Scientist: A phenylalanine on a helix marks this site, beside a strand lined with hydrophobic residues. The target is a Roadblock/LAMTOR2 domain-containing protein from Tenacibaculum: MNLEDIKKYSKTISDQLGGLISITIISAEDGMVVDYYSSNDDVDNQLAASFQVEVLRQITRGLNYIDDLENKEIQNLMVSLEDQTHFAFLSDSKDLIVHIIANNKETNVGMVNLFHKKNKQLLD

The starting design is a 65-residue minibinder: MEFDIKVEGNTARIETDFDDRFVFTLDPDDGRADIEEKASSDNSEPLLHLARVVAIQVRKLLELQ

In silico complex, binder last:
Amino acid sequence: MNLEDIKKYSKTISDQLGGLISITIISAEDGMVVDYYSSNDDVDNQLAASFQVEVLRQITRGLNYIDDLENKEIQNLMVSLEDQTHFAFLSDSKDLIVHIIANNKETNVGMVNLFHKKNKQLLD
Amino acid sequence: MEFDIKVEGNTARIETDFDDRFVFTLDPDDGRADIEEKASSDNSEPLLHLARVVAIQVRKLLELQ
């Protein structure tokens, strides 16, 4: 884990992605927040991070119960709400989870995915 | 594997990149989820159960915000 590269990932996304509400980088092993930015003081980033880790863990446990699946690895989770969308990306190494909350009026799924793909090497 | 979850009011729609799709109506009083629509591959019953749990948890977290 290279903290300097992780902070560069977070800073690049927070500087360049319009409509970002928050970004939180989470250790997948223990759920600890590694880095974060939020434009909204009311957001409890640790609670949101803990929720995303738990959802991914529940999905992973359920997939392991299904012996017939060829690919049991989750790559991402997207939760669309009326005004905002939540993204959870698992790093290629599986060590980090990225949680992004974005405003639906100022950005879109394609832009969030593009910025993540362009920068995700910094998470490994 | 990707999970796309859309929540509108009391409805949660969950889609995967394996052509599995689930629509739940969520009970606002006790957090139960009743299946409204299922389009899925074979052997999807454990995935249905997992999708129901995810829908309920997502709804509960967002209600606390």

How do they meet?

Colleague: The binder's first strand pairs, backbone to backbone, with target residues from E73 to S80, while its helix lies against target F51, I59 and V79. All structures and binding effects here come from computation, with nothing measured.

Scientist: What does F3W do?

Colleague: Predicted affinity increases sharply, and this mutant becomes the running best. Binder W3 keeps the strand pairing and the contacts with target I59 and I74, though it loses L77. The larger ring may better fill the space between the target's helix and strand.

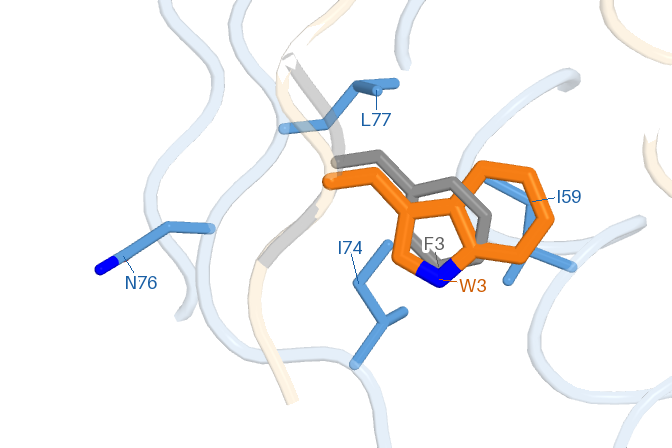
F3W near target I59, I74, N76 and L77, with the old side chain gray, the new one orange and target residues blue. Each close-up shows one of several predicted models, with close polar atoms joined by dashes; a bond that most other predictions lack is treated as absent in the text.

Scientist: And Q65E, at the binder's C-terminus?

Colleague: It is a much poorer predicted binder. The glutamine hydrogen-bonds to target Q84 and rests on L81, whereas glutamate keeps only L81. Losing that bond or adding a negative charge could be responsible.

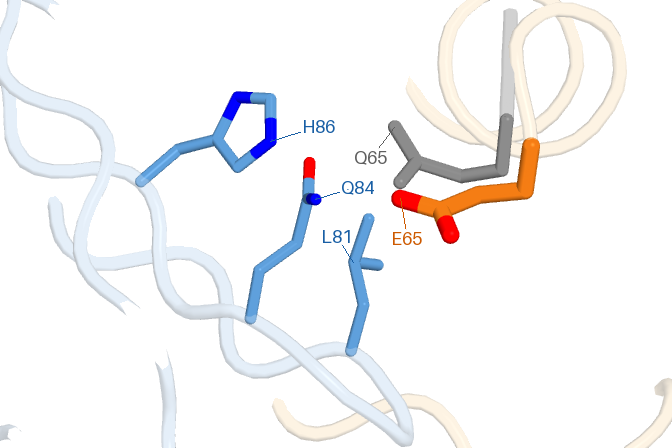
Q65E beside target L81, Q84 and H86.

Scientist: How about W3L+K6H+L50F?

Colleague: Predicted affinity decreases. Binder L3 trades target I59 and I74 for L77, binder H6 only grazes target M78 and S80, and binder F50 adds target I66. Removing the tryptophan is a plausible cause, but this mutant cannot separate the changes.

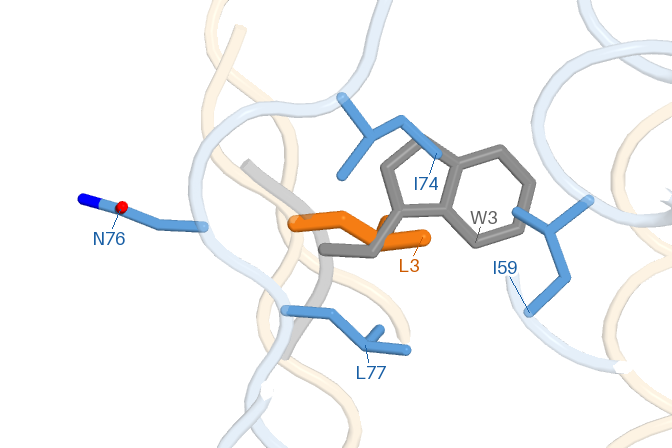
W3L among target I59, I74, N76 and L77.

Scientist: What happens with D4S+Q57L+L61W?

Colleague: Predicted affinity decreases steeply. In the running best, binder D4 touches target M78, binder Q57 meets target Q58, and binder L61 sits against target A48, F51 and V79. The mutant cannot be placed reliably, so there are no new contacts to explain the loss.

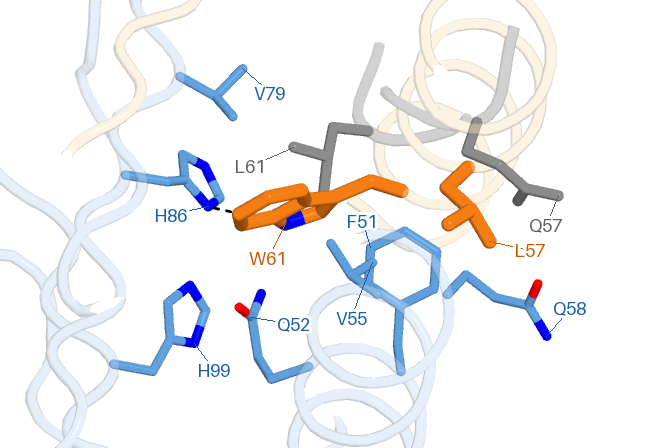
L61W and Q57L, with target residues including F51, V55, Q58 and V79.

Scientist: And E8R+F18N+L61W?

Colleague: This is a better predicted binder, and all three changes carry forward. On the strand, binder R8 reaches target E82, which the old glutamate may have repelled. Binder N18, in a loop, gives up target N71. On the helix, binder W61 keeps the leucine's partners and adds target Q52 and H86. Charge pairing and broader packing could both help, but no single change can be credited.

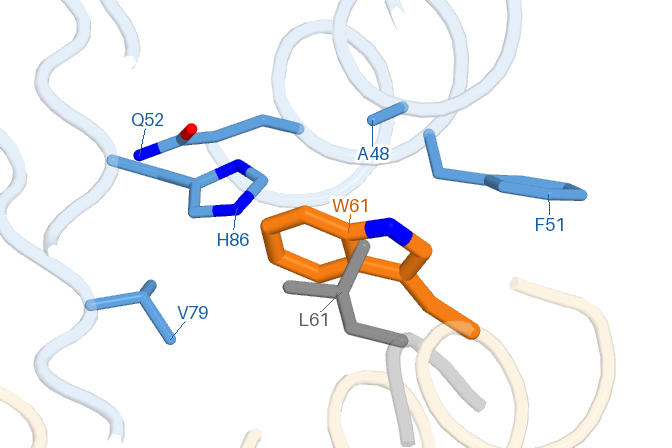
L61W, with the old binder laid onto the new pose, near target A48, F51, Q52, V79 and H86.

Scientist: What does W3Y give?

Colleague: A far poorer predicted binder. It has no dependable placement on the target. Tyrosine is smaller than tryptophan and carries a hydroxyl, which may suit the greasy surface of target I59 and I74 badly.

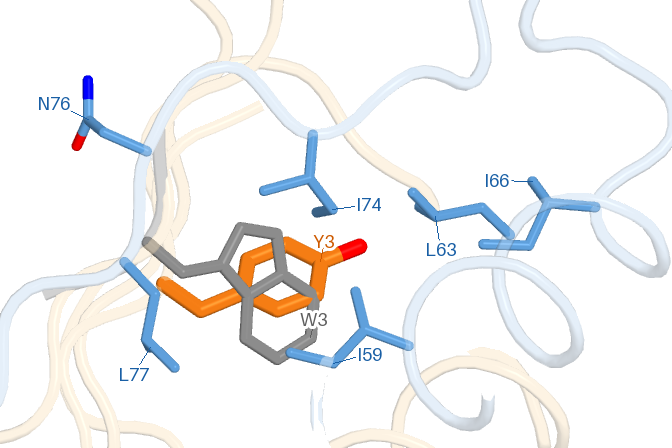
W3Y with target residues including I59, L63, I74 and L77.

Scientist: How does E2D+D42K+L50I compare?

Colleague: Predicted affinity is about the same, so the running best stands. Binder D2 preserves the hydrogen bond to target N76, and binder I50 still meets target I59, G62 and L63. Binder loop position 42 merely brushes the target, at L69 before and D68 after.

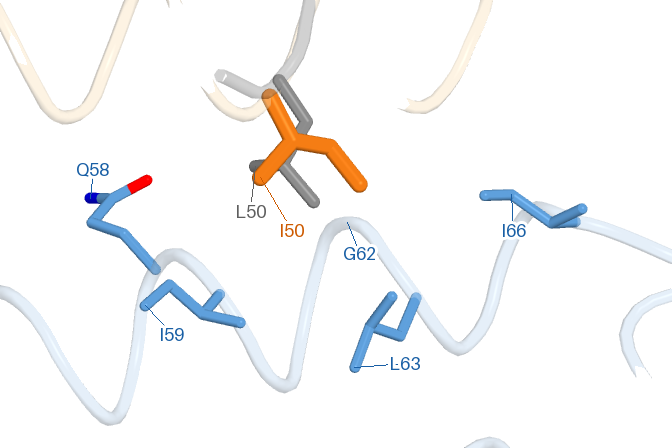
L50I against target Q58, I59, G62, L63 and I66.

Scientist: What about E37P, in the binder's fourth strand?

Colleague: There is a large decrease in predicted affinity. Neither side chain holds a target contact, so the interface explains little. Proline lacks a backbone NH and may distort the binder's own sheet.

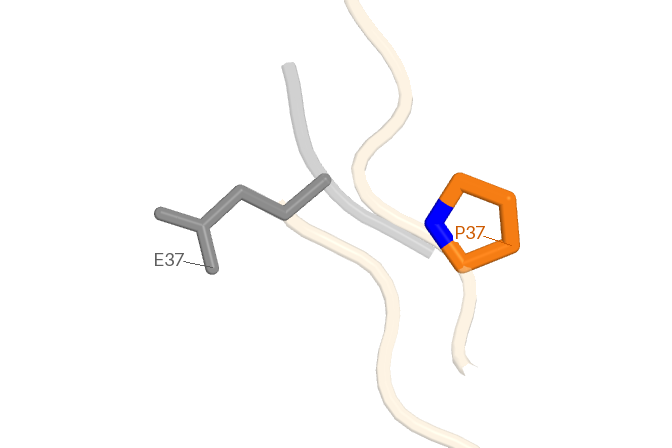
E37P, with the old binder laid onto the new pose and no target residue near enough to draw.

Scientist: And L50W, on the binder's helix?

Colleague: That mutant is a much poorer predicted binder. Leucine lies on target I59, G62 and L63, while tryptophan shifts to Q58, R61 and G62. It seems too bulky for the hydrophobic patch and ends up among more polar neighbours.

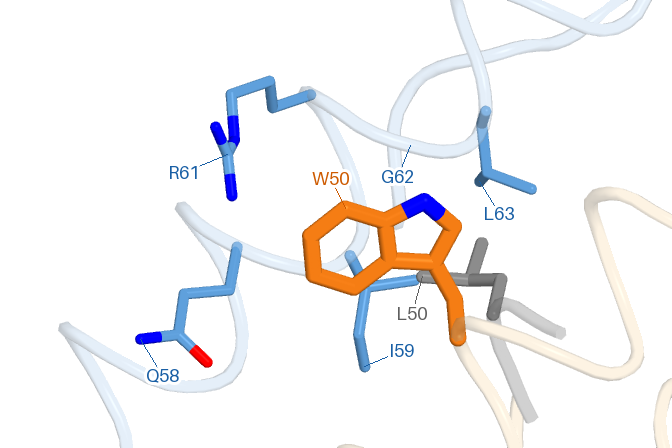
L50W alongside target Q58, I59, R61, G62 and L63.

Scientist: What comes of L64N?

Colleague: Predicted affinity holds level, and the change is not kept. Asparagine loses the leucine's contact with target F51, suggesting that this contact at the end of the binder's helix contributes little.

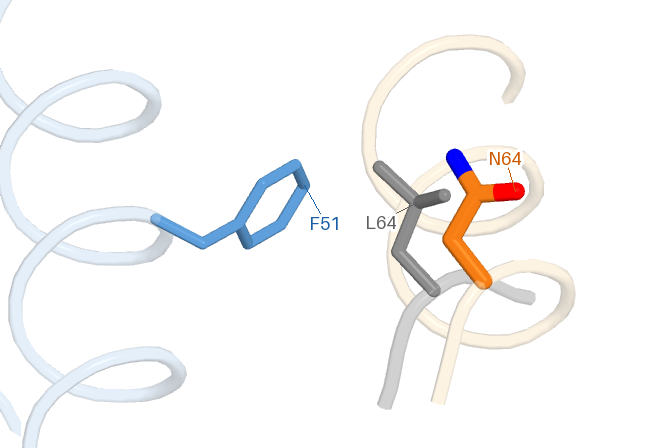
L64N next to target F51.

Scientist: How does E2F+Q57M+W61F fare?

Colleague: It is a comparable predicted binder, leaving the running best in place. Binder F2 touches target N76 without the old hydrogen bond, and binder M57 settles onto target E54, V55 and Q58. Binder F61 keeps target A48, F51 and H86, exchanging Q52 and V79 for L47. Gains and losses may cancel.

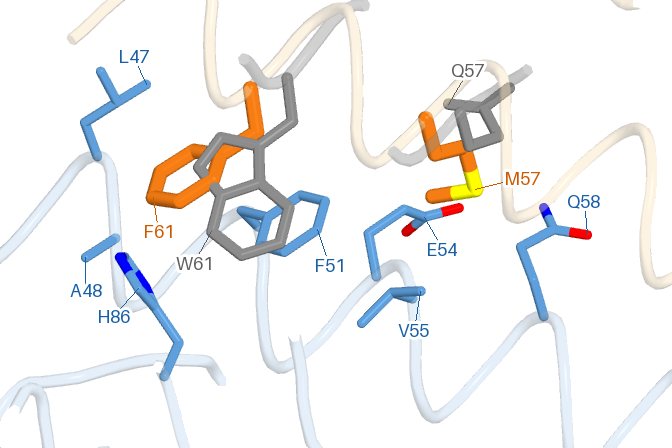
W61F and Q57M, with target residues including A48, F51, V55 and Q58.

Scientist: What does V58F do?

Colleague: Predicted affinity decreases greatly. Valine touches only target V55, while phenylalanine also reaches F51, L77, V79 and H86. However, binder W61 loses target Q52 and V79. The ring may crowd the space under the binder's helix, so more contact need not mean a better fit.

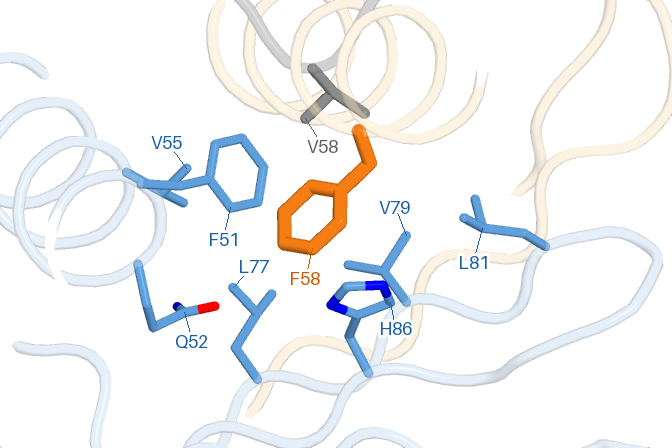
V58F amid target residues including F51, V55, L77, V79 and H86.

Scientist: And W3L by itself?

Colleague: It makes a far poorer predicted binder. The strand pairing survives, but leucine touches target I74 and L77 and no longer reaches I59. This supports the idea that tryptophan's bulk matters here.

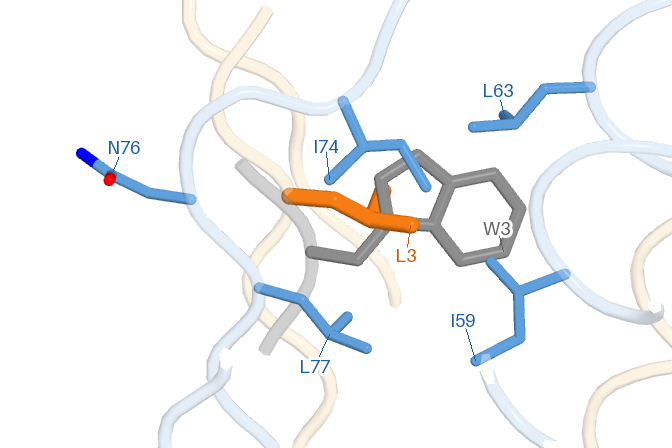
W3L near target I59, L63, I74, N76 and L77.

Scientist: What about Q57S+W61T+L64Y?

Colleague: Predicted affinity is essentially unchanged, and the running best stays. Binder T61 retains only target F51, which binder Y64 also touches, while binder S57 gains a hydrogen bond to target Q58. Either the broad packing of binder W61 is dispensable or the other changes compensate.

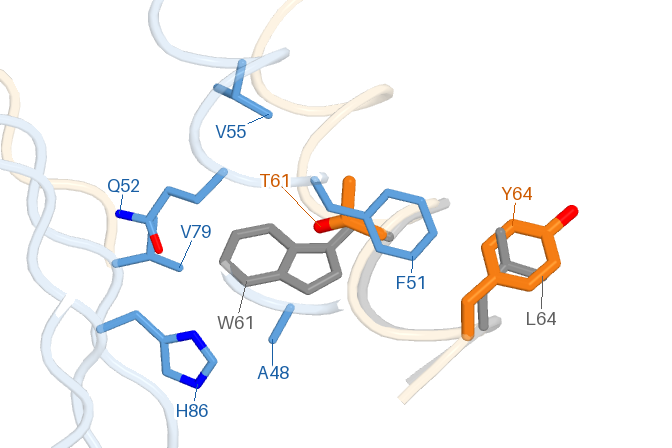
W61T and L64Y, with target residues including A48, F51, V79 and H86.

Scientist: What if W3F restores the starting residue?

Colleague: Predicted affinity decreases by a wide margin. The contacts with target I59 and I74 give way to an uncertain placement. Phenylalanine does dock in the starting design, but both backgrounds strongly favor tryptophan.

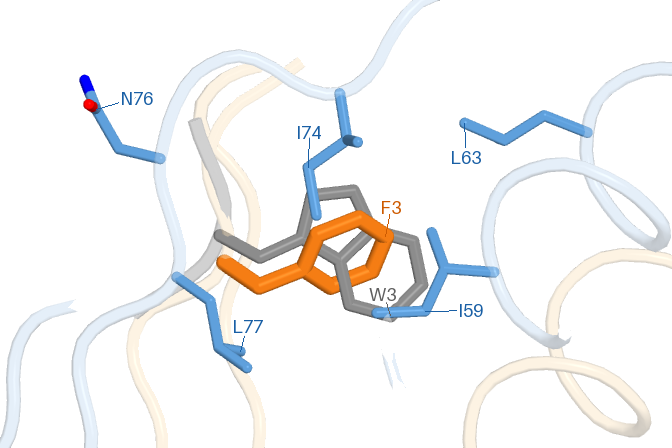
W3F with target I59, L63, I74, N76 and L77.

Scientist: How about D4E, on the binder's first strand?

Colleague: Predicted affinity increases, making this mutant the running best. Both side chains lie against target M78, so the contacts do not explain the gain. Glutamate generally suits a strand better than aspartate, which might steady the pairing.

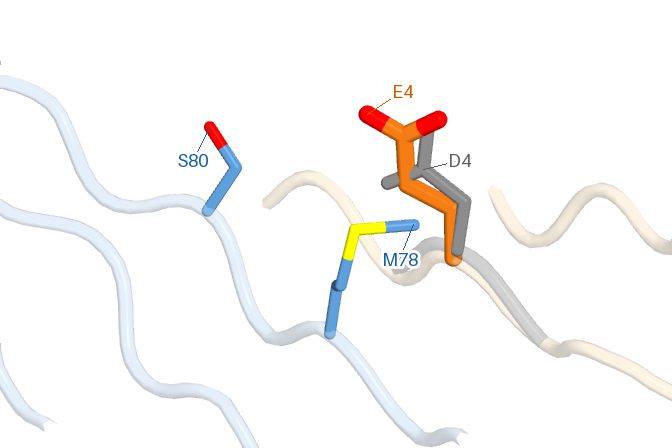
D4E beside target M78 and S80.

Scientist: And L50I alone?

Colleague: It is a poorer predicted binder. Isoleucine meets the same target I59, G62 and L63, but binder Q57 and V58 lose target V55, and binder W61 loses target Q52. Branching near the backbone may nudge the helix, a cost perhaps masked in the earlier combination.

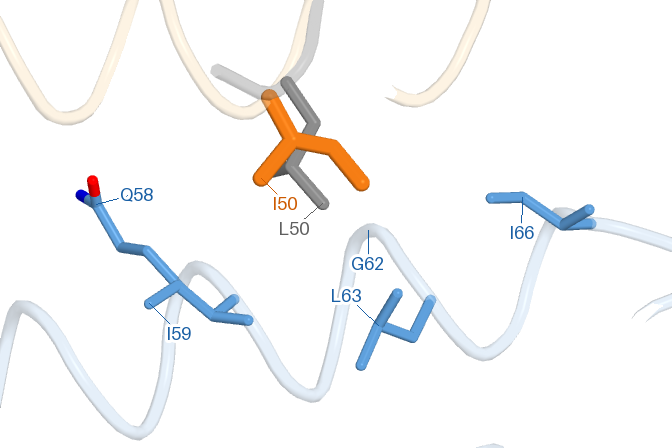
L50I near target Q58, I59, G62, L63 and I66.

Scientist: What does Q57L do on its own?

Colleague: Predicted affinity decreases. The side chain's contact moves from target V55 to Q58, and binder V58 loses target V55 too. Leucine may seat the helix less well at this partly polar edge.

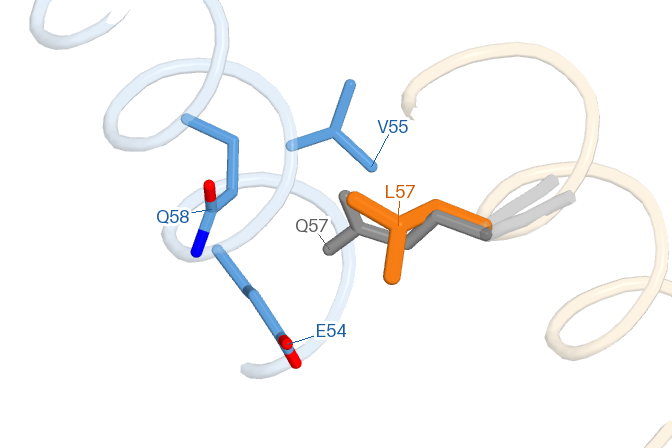
Q57L facing target E54, V55 and Q58.

Scientist: And E4I+L50Y+W61L?

Colleague: The result is a much poorer predicted binder. Binder I4 still touches target M78, but binder Y50 leaves target I59 and L63 for Q58, R61 and Y65, and binder L61 meets only target A48 and H99. The tyrosine's shift resembles that in L50W, though its share of the loss is unknown.

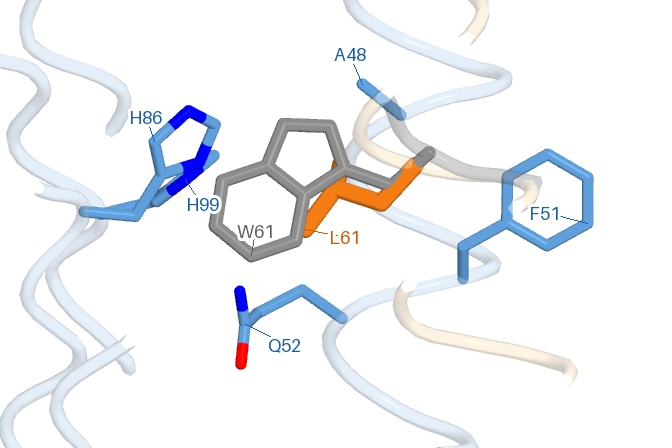
W61L, with the old binder laid onto the new pose, near target A48, F51, Q52, H86 and H99.

Scientist: Which design is best overall?

Colleague: The one carrying F3W+D4E+E8R+F18N+L61W, a far better predicted binder than the start, with a confidently modelled interface: MEWEIKVRGNTARIETDNDDRFVFTLDPDDGRADIEEKASSDNSEPLLHLARVVAIQVRKWLELQ

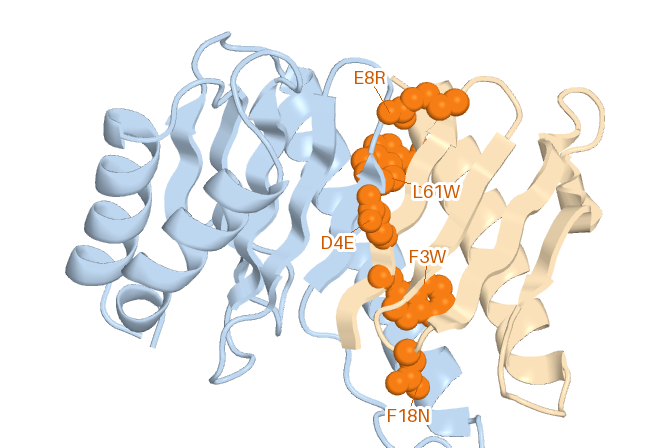
The whole final complex, with the target pale blue, the binder pale orange and side chains that differ from the start as orange spheres.

Scientist: So what does this target want from a binder?

Colleague: The predictions favor a strand paired along target E73 to S80, with tryptophan at binder position 3 against target I59 and I74, and glutamate over aspartate at binder position 4. On the binder's helix they favor L50 over target I59, G62 and L63, and a compact V58 against target V55. Binder R8 near target E82 and binder W61 near target F51 are supported only as a set with F18N, and smaller residues can serve at position 61 in some combinations. Binder position 64 appears tolerant.

Within the binder, the predictions argue against phenylalanine, tyrosine or leucine at 3, tryptophan or isoleucine at 50, and probably other aromatics there. They also disfavor leucine at 57, phenylalanine at 58, proline at 37, and glutamate in place of the hydrogen-bonding Q65.